# Fitting an antibody Fv to bacterial ribosomal protein uL29

This site on the bacterial large ribosomal subunit protein uL29 mixes greasy helical side chains with charges of both signs, then runs into a flexible, acidic tail. A binder has to cover the hydrocarbon without leaving nearby charges or backbone groups unpaired.

Target: MDMTEIRQFNIEELLSKLKETRKEHMDLRFKKASMQLSDTTQIKKIKKDIARLETRLTELRFLKGDNDDASK

Starting Fv: VH: EVQLVESGGGLVQPGGSLRLSCATSGYPFSKWSVHWVRQAPGKGLEWVASINSNDGSTNYNQRFKGRFTISLDKSKRTAYLQMNSLRAEDTAVYYCASSVFNLMEYWGQGTLVTVSS VL: DIQMTQSPSSLSASVGDRVTITCRASQSVKRKKVDYLHWYQQKPGKAPKVLISYASMLQSGVPSRFSGSGSGTDFTLTISSLQPEDFATYYCQHSKDTPWTFGQGTKVEIK

Structure prediction before any mutation:
Amino acid sequence: MDMTEIRQFNIEELLSKLKETRKEHMDLRFKKASMQLSDTTQIKKIKKDIARLETRLTELRFLKGDNDDASK
Amino acid sequence: EVQLVESGGGLVQPGGSLRLSCATSGYPFSKWSVHWVRQAPGKGLEWVASINSNDGSTNYNQRFKGRFTISLDKSKRTAYLQMNSLRAEDTAVYYCASSVFNLMEYWGQGTLVTVSS
Amino acid sequence: DIQMTQSPSSLSASVGDRVTITCRASQSVKRKKVDYLHWYQQKPGKAPKVLISYASMLQSGVPSRFSGSGSGTDFTLTISSLQPEDFATYYCQHSKDTPWTFGQGTKVEIK
């Protein structure tokens, strides 16, 4: 997943994607610890995706995000 | 550095009025909302009101029945809480906080309002 | 209106203990797949500080011994190994729609 794709997410899509990707990371780590993971490069790839998503979240929340309406 | 500074607290008699101020700095003010949250001595947190600094829309906790009014001066980057018809149960520390995407991330130090004879 | 109920209201624990605090919402706090549920720490005389946002996201600078879990109506804050600086009052709070509401708080004290 590259930054071009990530920049298209709104804040709710980004938060949802982060939750999913962190769960996938935990599942991959469990598989590695249980000797069930044959391609460990997946862990490195998922860690990079999490870092990119977190970077974008910081940008949206502080530098470029629109204010949210409390009623929504 | 993001800063929120409340002012205007003090001692007031029941039935009186008080205006609190929340001066903000260090973030793009027009993209964030400002909130008031209060805490009575020894009690929990209670959300009071918010104002969206982009479109000026407001929301209120109906518990205060229109006695409190939140407003905004964009040129001063300052929000206000006008409190009227004050009662002893309004005695609390009043915090302002700023939010984006429904998260109150930054908070001021609070200002004490005491309503007593 | 959505009511937030925390349990317990207080607890005593020792340094190194695992601490679990629960929060229940009277209605779902989820919108568009996001749980608008946040956890705060408050020390005496200080403003609240966000620890966990959107149910499970650790805020910057918050130690990894803090974690949040749950979805919809039932949420948990966990401190895996309590440290001296963690003795405080903890609040959950929802921001799905107005009014925003807090749980009553959980005071964590030294045993």
């Amino acid at each position: 997943m590259d930054m071009t794709e990530i920049r298209q997410f709104n804040i709710e899509e980004l938060l949802s994607k982060l939750k999913e990707t962190r769960k996938e990371h935990m599942d991959l780590r469990f598989k590695k610890a249980s000797m069930q993971l044959s391609d460990t490069t997946q862990i490195k790839k998922i860690k990079k995706d999490i870092a990119r998503l977190e970077t974008r979240l910081t940008e949206l929340r502080f530098l470029k995000g629109d204010n949210d309406d409390a009623s929504k | 550095e993001v800063q929120l500074v409340e002012s205007g607290g003090g001692l007031v008699q029941p039935g009186g009025s008080l205006r609190l101020s929340c001066a903000t700095s260090g973030y793009p003010f027009s993209k964030w909302s400002v909130h008031w949250v209060r805490q009575a001595p020894g009690k929990g947190l209670e959300w009071v009101a918010s104002i969206n600094s982009n479109d000026g829309s407001t929301n209120y906790n109906q518990r205060f029945k229109g006695r409190f009014t939140i407003s905004l001066d964009k040129s001063k980057r300052t929000a206000y809480l006008q409190m009227n018809s004050l009662r002893a149960e309004d005695t609390a520390v009043y915090y302002c906080a700023s939010s984006v995407f429904n998260l109150m991330e930054y908070w001021g130090q609070g200002t004490l309002v005491t309503v007593s004879s | 209106d959505i009511q937030m109920t925390q349990s317990p209201s207080s607890l005593s624990a020792s340094v190194g203990d695992r601490v679990t605090i629960t929060c229940r919402a009277s209605q779902s706090v989820k919108r568009k797949k996001v749980d608008y549920l946040h956890w705060y720490q408050q020390k005496p005389g200080k403003a609240p500080k966000v620890l966990i946002s959107y149910a499970s996201m650790l805020q910057s600078g918050v130690p990894s011994r803090f974690s949040g879990s749950g979805s919809g109506t039932d949420f948990t804050l966990t401190i895996s190994s309590l440290q001296p600086e963690d003795f405080a009052t903890y609040y959950c709070q929802h921001s799905k729609d107005t009014p925003w509401t807090f749980g009553q708080g959980t005071k964590v004290e030294i045993k």

All structures and outcomes here are computed, and none has been tested by experiment. Numbering is sequential along each chain. Binder residues are marked VH or VL, and unmarked residues belong to the target. Each trial makes its swaps on the template, the best design so far.

Initially, VH gathers around Ile11, Arg61, Phe62 and Gly65. VL covers Leu15 and Leu57 and forms salt bridges with Glu12 and Lys19.

## The heavy-chain loops and the rim of CDR-L1

Trial 1 pairs VH p.Lys31Ile with VH p.Asp55Ser and is predicted to be harmless, though no improvement. VH Lys31 lies against Gly65, whereas the isoleucine finds no steady partner, and neither residue at VH 55 engages the target. VH Tyr27 also leaves Phe62. The template stays.

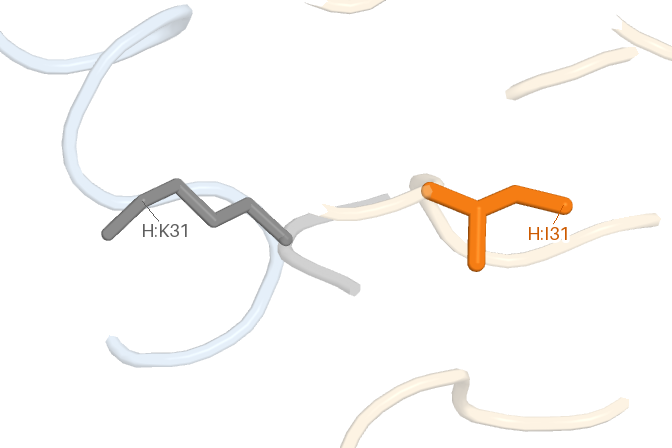
VH p.Lys31Ile, with the old binder laid onto the new pose and no target residue near enough to draw; close-ups show old side chains gray, new ones orange and target residues blue. In every panel, a dashed line is a polar contact in that particular model; the discussion ignores those that don't recur across predictions.

Trial 2 combines VH p.Gly26Lys, VH p.Phe101Gln and VL p.Arg31His, for a large predicted loss. No reliable pose emerges. VH Gly26 and VL Arg31 only graze the target in the template, but VH Phe101 rests on Ile11. Trading that ring for a polar amide is a plausible cause, though not isolated.

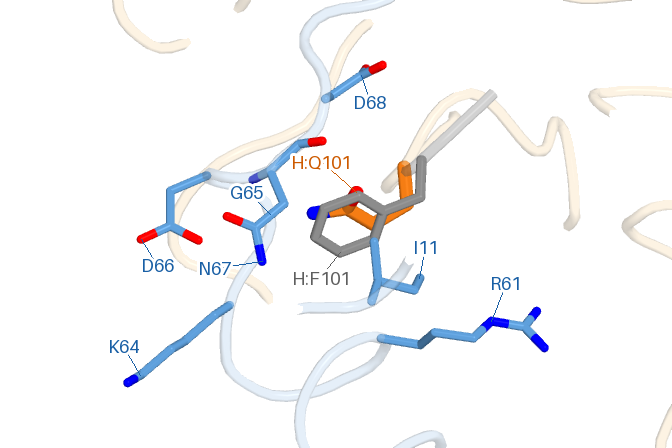
VH p.Phe101Gln with target Ile11, Arg61 and Lys64 through Asp68.

With VH p.Asp55Ser and VL p.Lys30Ile in trial 3, the modelled interaction gets stronger. VH Ser55 hydrogen-bonds to Asp68, which an aspartate would tend to repel. VL Ile30 makes no steady contact, but removes a positive charge from beside Lys19. Elsewhere, VH Trp32 gains a hydrogen bond to the Arg61 backbone and CDR-H3 reaches Leu57 and Asp66, while two contacts with Phe62 and Leu15 lapse. Relief of repulsion is a reasonable inference, although the same serine brought no gain in trial 1's pairing. Both swaps enter the template.

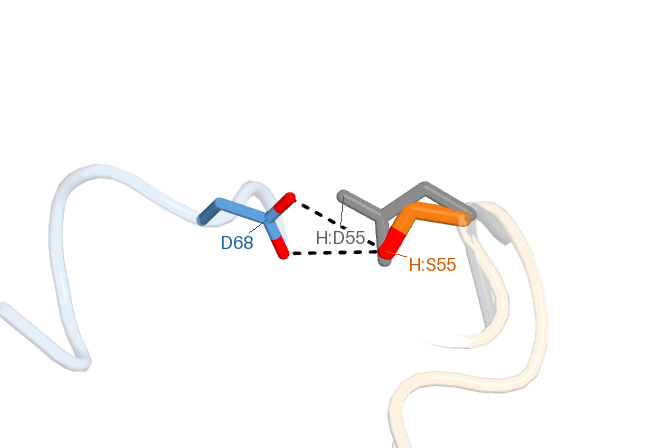
VH p.Asp55Ser near target Asp68, with the old binder laid onto the new pose.

Trial 4, VH p.Trp32Arg with VH p.Val34Thr, is predicted to be helpful, and both swaps are kept. The arginine preserves the hydrogen bond to the Arg61 backbone but gives up the tryptophan's packing against Phe62. VH 34 has no steady contact before or after, and hydrogen bonds to Leu63, Asp66 and Asp68 disappear elsewhere. The contacts do not explain this gain.

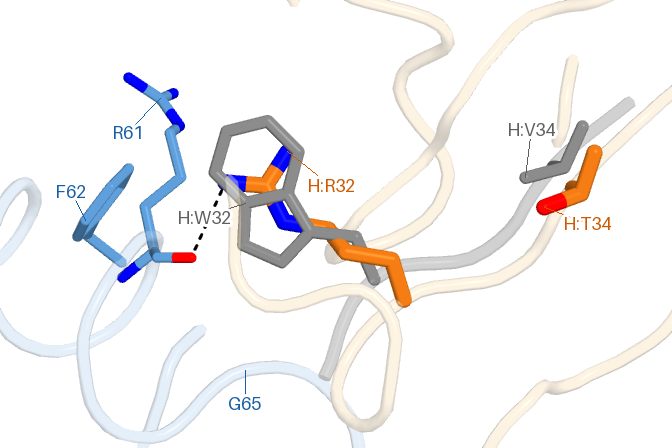
VH p.Trp32Arg and VH p.Val34Thr with target Arg61, Phe62 and Gly65.

In trial 5, VH p.Ser33Tyr and VH p.Val100Gly make the Fv far less likely to bind, by the model. It finds no dependable placement. The template's VH Val100 lies against Arg61 and Gly65, and VH Ser33 skims Asp66. Glycine removes that packing and loosens the loop, while tyrosine may crowd the tail.

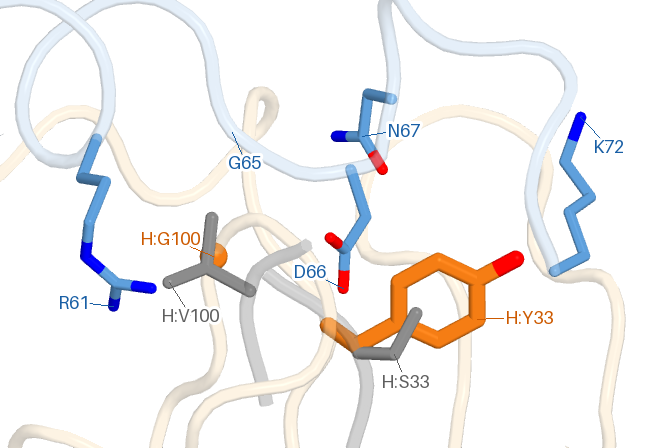
VH p.Val100Gly and VH p.Ser33Tyr with target Arg61, Gly65, Asp66 and Asn67.

Trial 6 makes VL p.Arg31Asn and VL p.Lys33His, and is inferior by the score. The original residues brush Glu12 and Ser16, respectively, and neither replacement holds a contact. Less positive charge near Glu12 might matter, but such marginal contacts explain little.

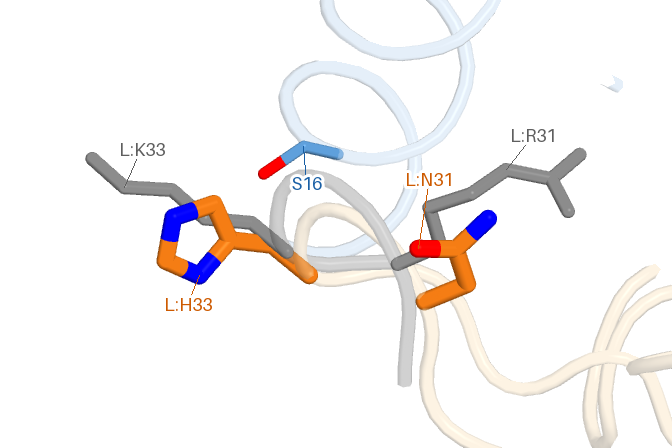
VL p.Arg31Asn and VL p.Lys33His with target Ser16.

## CDR-H3, where the helix meets the tail

Trial 7 brings together VH p.Ser33Asp, VH p.Phe101Pro and VL p.Asp35Asn, and the predicted loss is large. The pose becomes uncertain. In the template, VH Phe101 contacts Ile11, Leu60, Arg61, Gly65 and Asp66, and its backbone hydrogen-bonds to Asp66. Proline lacks both the aromatic ring and a backbone NH. The other swaps put an acid near Asp66 and neutralize the salt-bridge partner of Lys19, so all three are suspects.

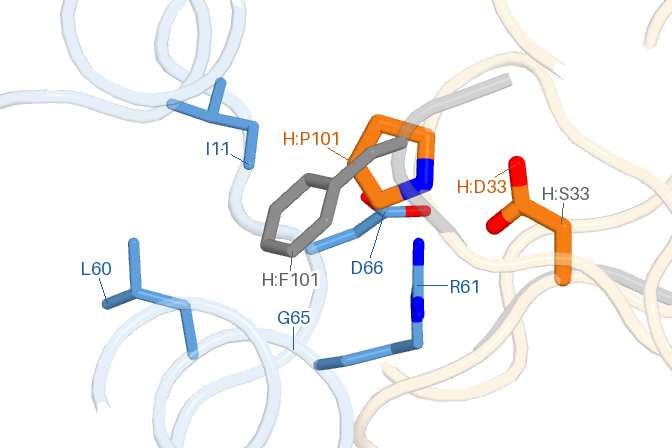
VH p.Phe101Pro and VH p.Ser33Asp, laid onto the earlier pose, with target Ile11, Leu60, Arg61, Gly65 and Asp66.

VH p.Ser33Gly and VH p.Phe101Arg, in trial 8, are predicted to be very harmful. No convincing complex forms. Arginine would bring a charge into the ring's largely nonpolar seat beside Arg61, and glycine removes the hydroxyl near Asp66.

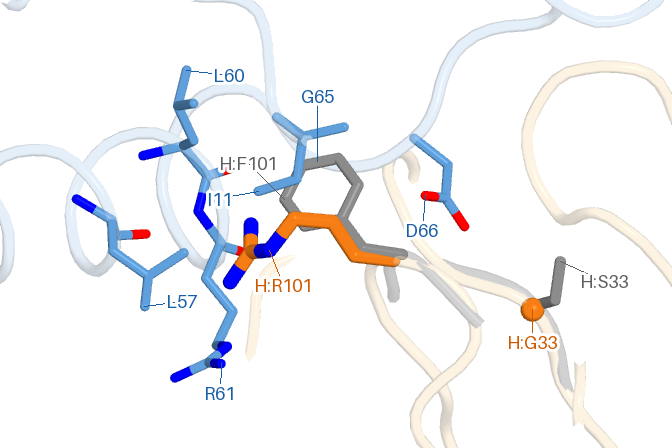
VH p.Phe101Arg and VH p.Ser33Gly, laid onto the earlier pose, with target Ile11, Leu57, Leu60, Arg61 and Asp66.

Trial 9 introduces VH p.Phe101Ser and VL p.Ser56Tyr, and the modelled interaction gets much weaker. VH Ser101 keeps the Ile11 contact and the backbone bond to Asp66, but no longer covers Leu60, Arg61 or Gly65. VL Tyr56, replacing a serine that hardly reaches Lys19, lies along Lys19 and Arg22 and hydrogen-bonds to the Leu15 and Lys19 backbone. Further hydrogen bonds appear in VH, yet these additions apparently cannot replace the ring.

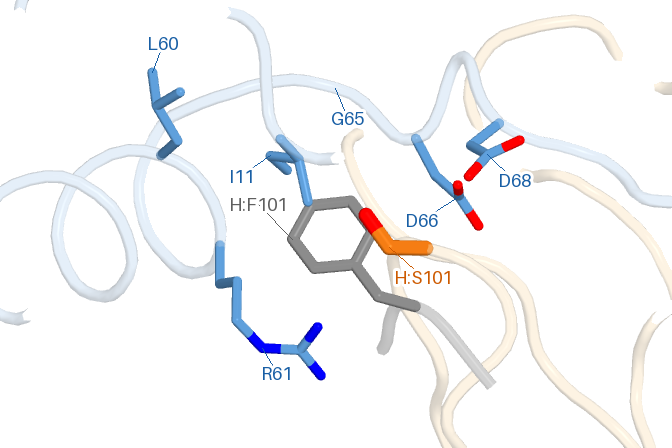
VH p.Phe101Ser with target Ile11, Leu60, Arg61, Gly65 and Asp66.

## Around Glu12, Phe62 and the acidic tail

Trial 10 tests VH p.Gly26Pro, VH p.Ser55Gly and VL p.Lys32Asn, with a predicted loss. VL Asn32 stays against Glu12 and adds a hydrogen bond, but lacks lysine's complementary charge. VH 55 loses its hydrogen bond to Asp68, and VH 26 its light touch on Phe62. The pose shifts, costing VH Phe101 its Leu60 contact and its backbone bond to Asp66. No single swap can be blamed.

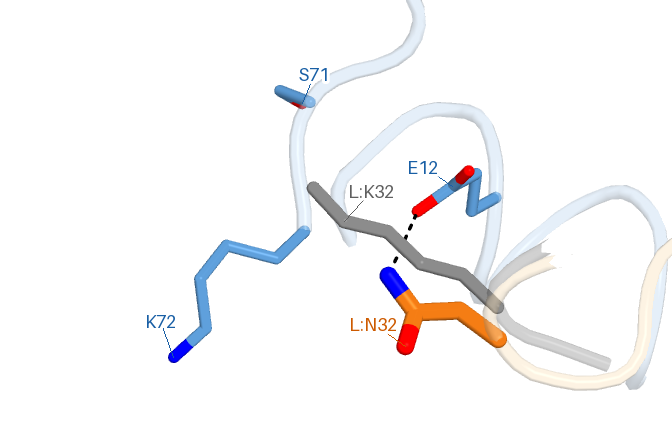
VL p.Lys32Asn with target Glu12, Ser71 and Lys72.

Trial 11, with VH p.Tyr27Phe, VH p.Pro28Phe and VH p.Ser33Gly, is far inferior by the score. The model cannot settle on a pose. In the template, VH Pro28 sits against Phe62, while VH Tyr27 and VH Ser33 only skirt Phe62 and Asp66, respectively. Losing proline's rigidity or serine's hydroxyl could unsettle CDR-H1.

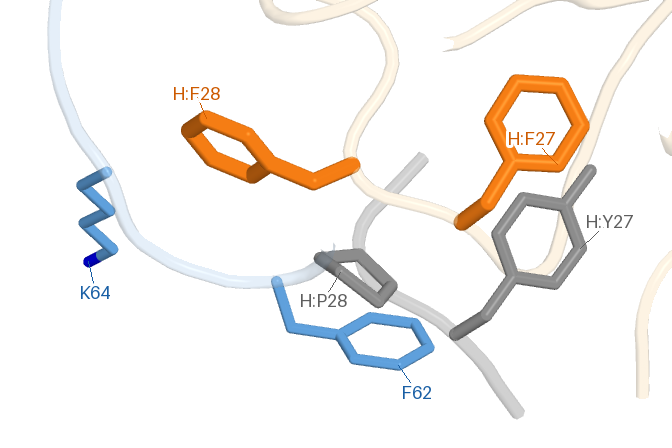
VH p.Pro28Phe and VH p.Tyr27Phe with target Phe62 and Lys64.

For trial 12, VH p.Ser55Leu and VH p.Phe101Tyr give a large predicted loss. The leucine trades a hydrogen bond to Asp68 for packing against polar Asn67 and Asp68. The tyrosine retains Ile11, Leu60, Arg61 and the backbone bond to Asp66, but hydrogen-bonds to the Gly65 backbone instead of packing on Gly65 and Asp66. With more hydrogen bonds gained elsewhere, the contacts hardly account for so steep a drop.

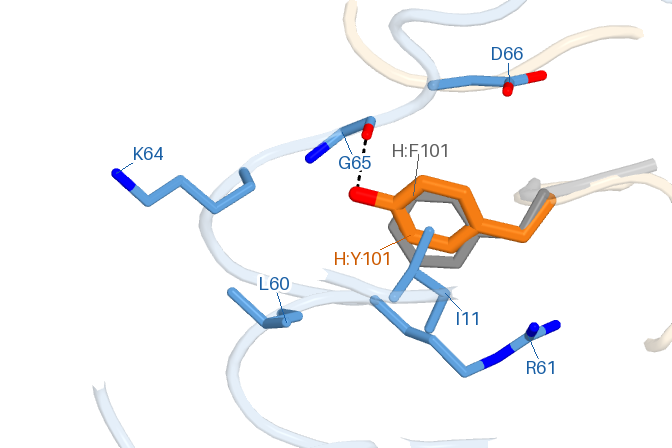
VH p.Phe101Tyr with target Ile11, Leu60, Arg61, Gly65 and Asp66.

Trial 13 applies VH p.Lys31Ile, VH p.Leu103Glu and VL p.Arg31Asn, making the Fv more likely to bind, by the model. VH Ile31 keeps the lysine's contacts with Leu63 and Lys64 and its main-chain bond with Asp66, and extends to Phe62 and Gly65. VH Glu103, replacing a leucine with no steady contact, takes over the Arg61 salt bridge from VH Glu105. VL 31 still just brushes Glu12. Broader packing and a better-placed acid may both contribute. The isoleucine found no partner in trial 1, so its fit seems to depend on context. All three swaps are carried forward.

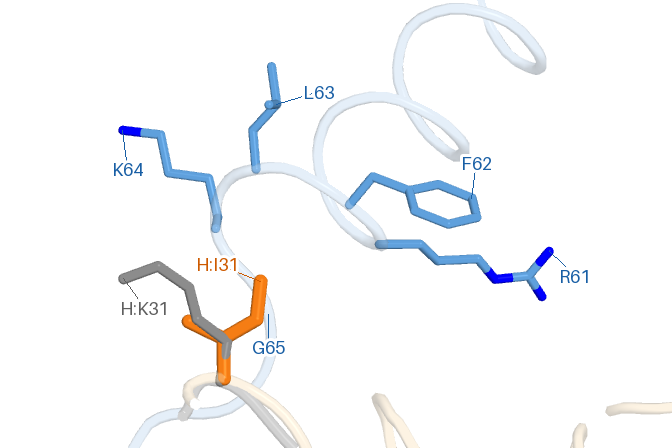
VH p.Lys31Ile with target Arg61 through Gly65.

In trial 14, VH p.Ser55Trp and VH p.Phe101Leu are predicted to be strongly harmful. No trustworthy pose results. Leucine is hydrophobic but may not reproduce the flat ring's fit among Ile11, Leu60, Arg61 and Gly65. Tryptophan adds considerable bulk where the serine now only grazes Asp68.

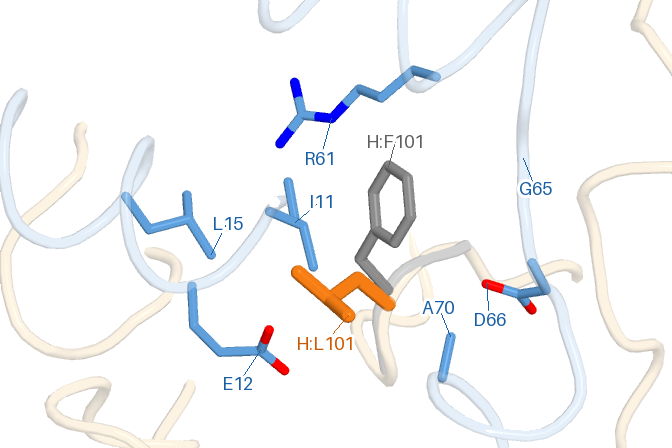
VH p.Phe101Leu, laid onto the earlier pose, with target Ile11, Leu15, Arg61, Gly65 and Asp66.

Trial 15 joins VH p.Pro28Leu to VH p.Ser55Arg, and the modelled interaction gets far weaker. The placement is again unresolved. Arginine ought to complement Asp68, but it is much larger than the serine, and the other swap removes the rigid proline resting on Phe62. Either could be responsible.

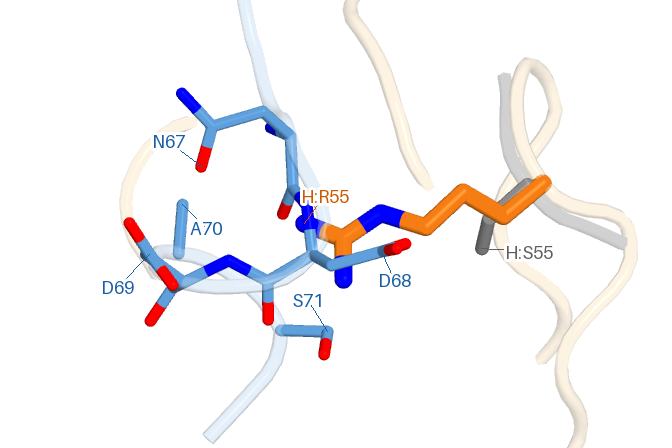
VH p.Ser55Arg, laid onto the earlier pose, with target Asn67 through Ser71.

## The assembled interface

The best design comes from trial 13. It carries VH p.Lys31Ile, p.Trp32Arg, p.Val34Thr, p.Asp55Ser and p.Leu103Glu, plus VL p.Lys30Ile and p.Arg31Asn. It is far superior to the start by the score, though its predicted interface is only moderately confident.

Final Fv: VH: EVQLVESGGGLVQPGGSLRLSCATSGYPFSIRSTHWVRQAPGKGLEWVASINSNSGSTNYNQRFKGRFTISLDKSKRTAYLQMNSLRAEDTAVYYCASSVFNEMEYWGQGTLVTVSS VL: DIQMTQSPSSLSASVGDRVTITCRASQSVINKKVDYLHWYQQKPGKAPKVLISYASMLQSGVPSRFSGSGSGTDFTLTISSLQPEDFATYYCQHSKDTPWTFGQGTKVEIK

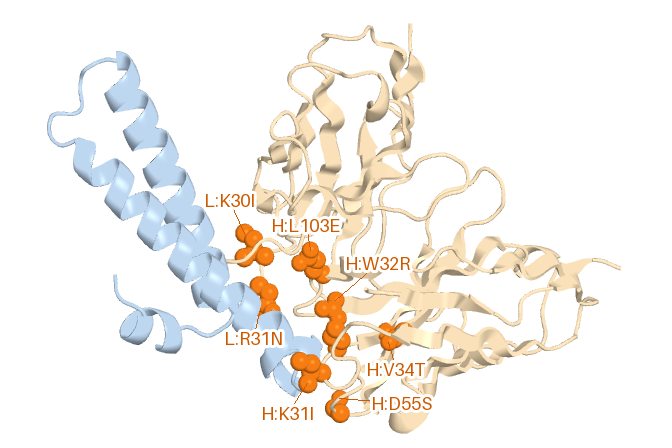
The final complex, with the target pale blue, the binder pale orange and side chains that differ from the start as orange spheres.

The predictions favor a hydrophobic center: VH Phe101 among Ile11, Leu60, Arg61 and Gly65, with VH Val100 alongside and VH Pro28 and VH Ile31 against Phe62. Every variant replacing VH Phe101 fares far worse, though each carries other swaps. On the light chain, VL Val34, VL Tyr54 and VL Met57 cover Leu15, with the methionine also reaching Leu57.

Around this center, the model favors acids at VH 103 for Arg61 and VL 35 for Lys19, with VL Lys32 and the VL Tyr36 hydroxyl beside Glu12. The tail appears to suit small polar side chains, serine at VH 33 and VH 55, and backbone hydrogen bonds to Asp66. The predictions argue against like charges near Lys19 or Asp68, bulky residues facing the tail, and giving up central packing for extra contacts at the rim.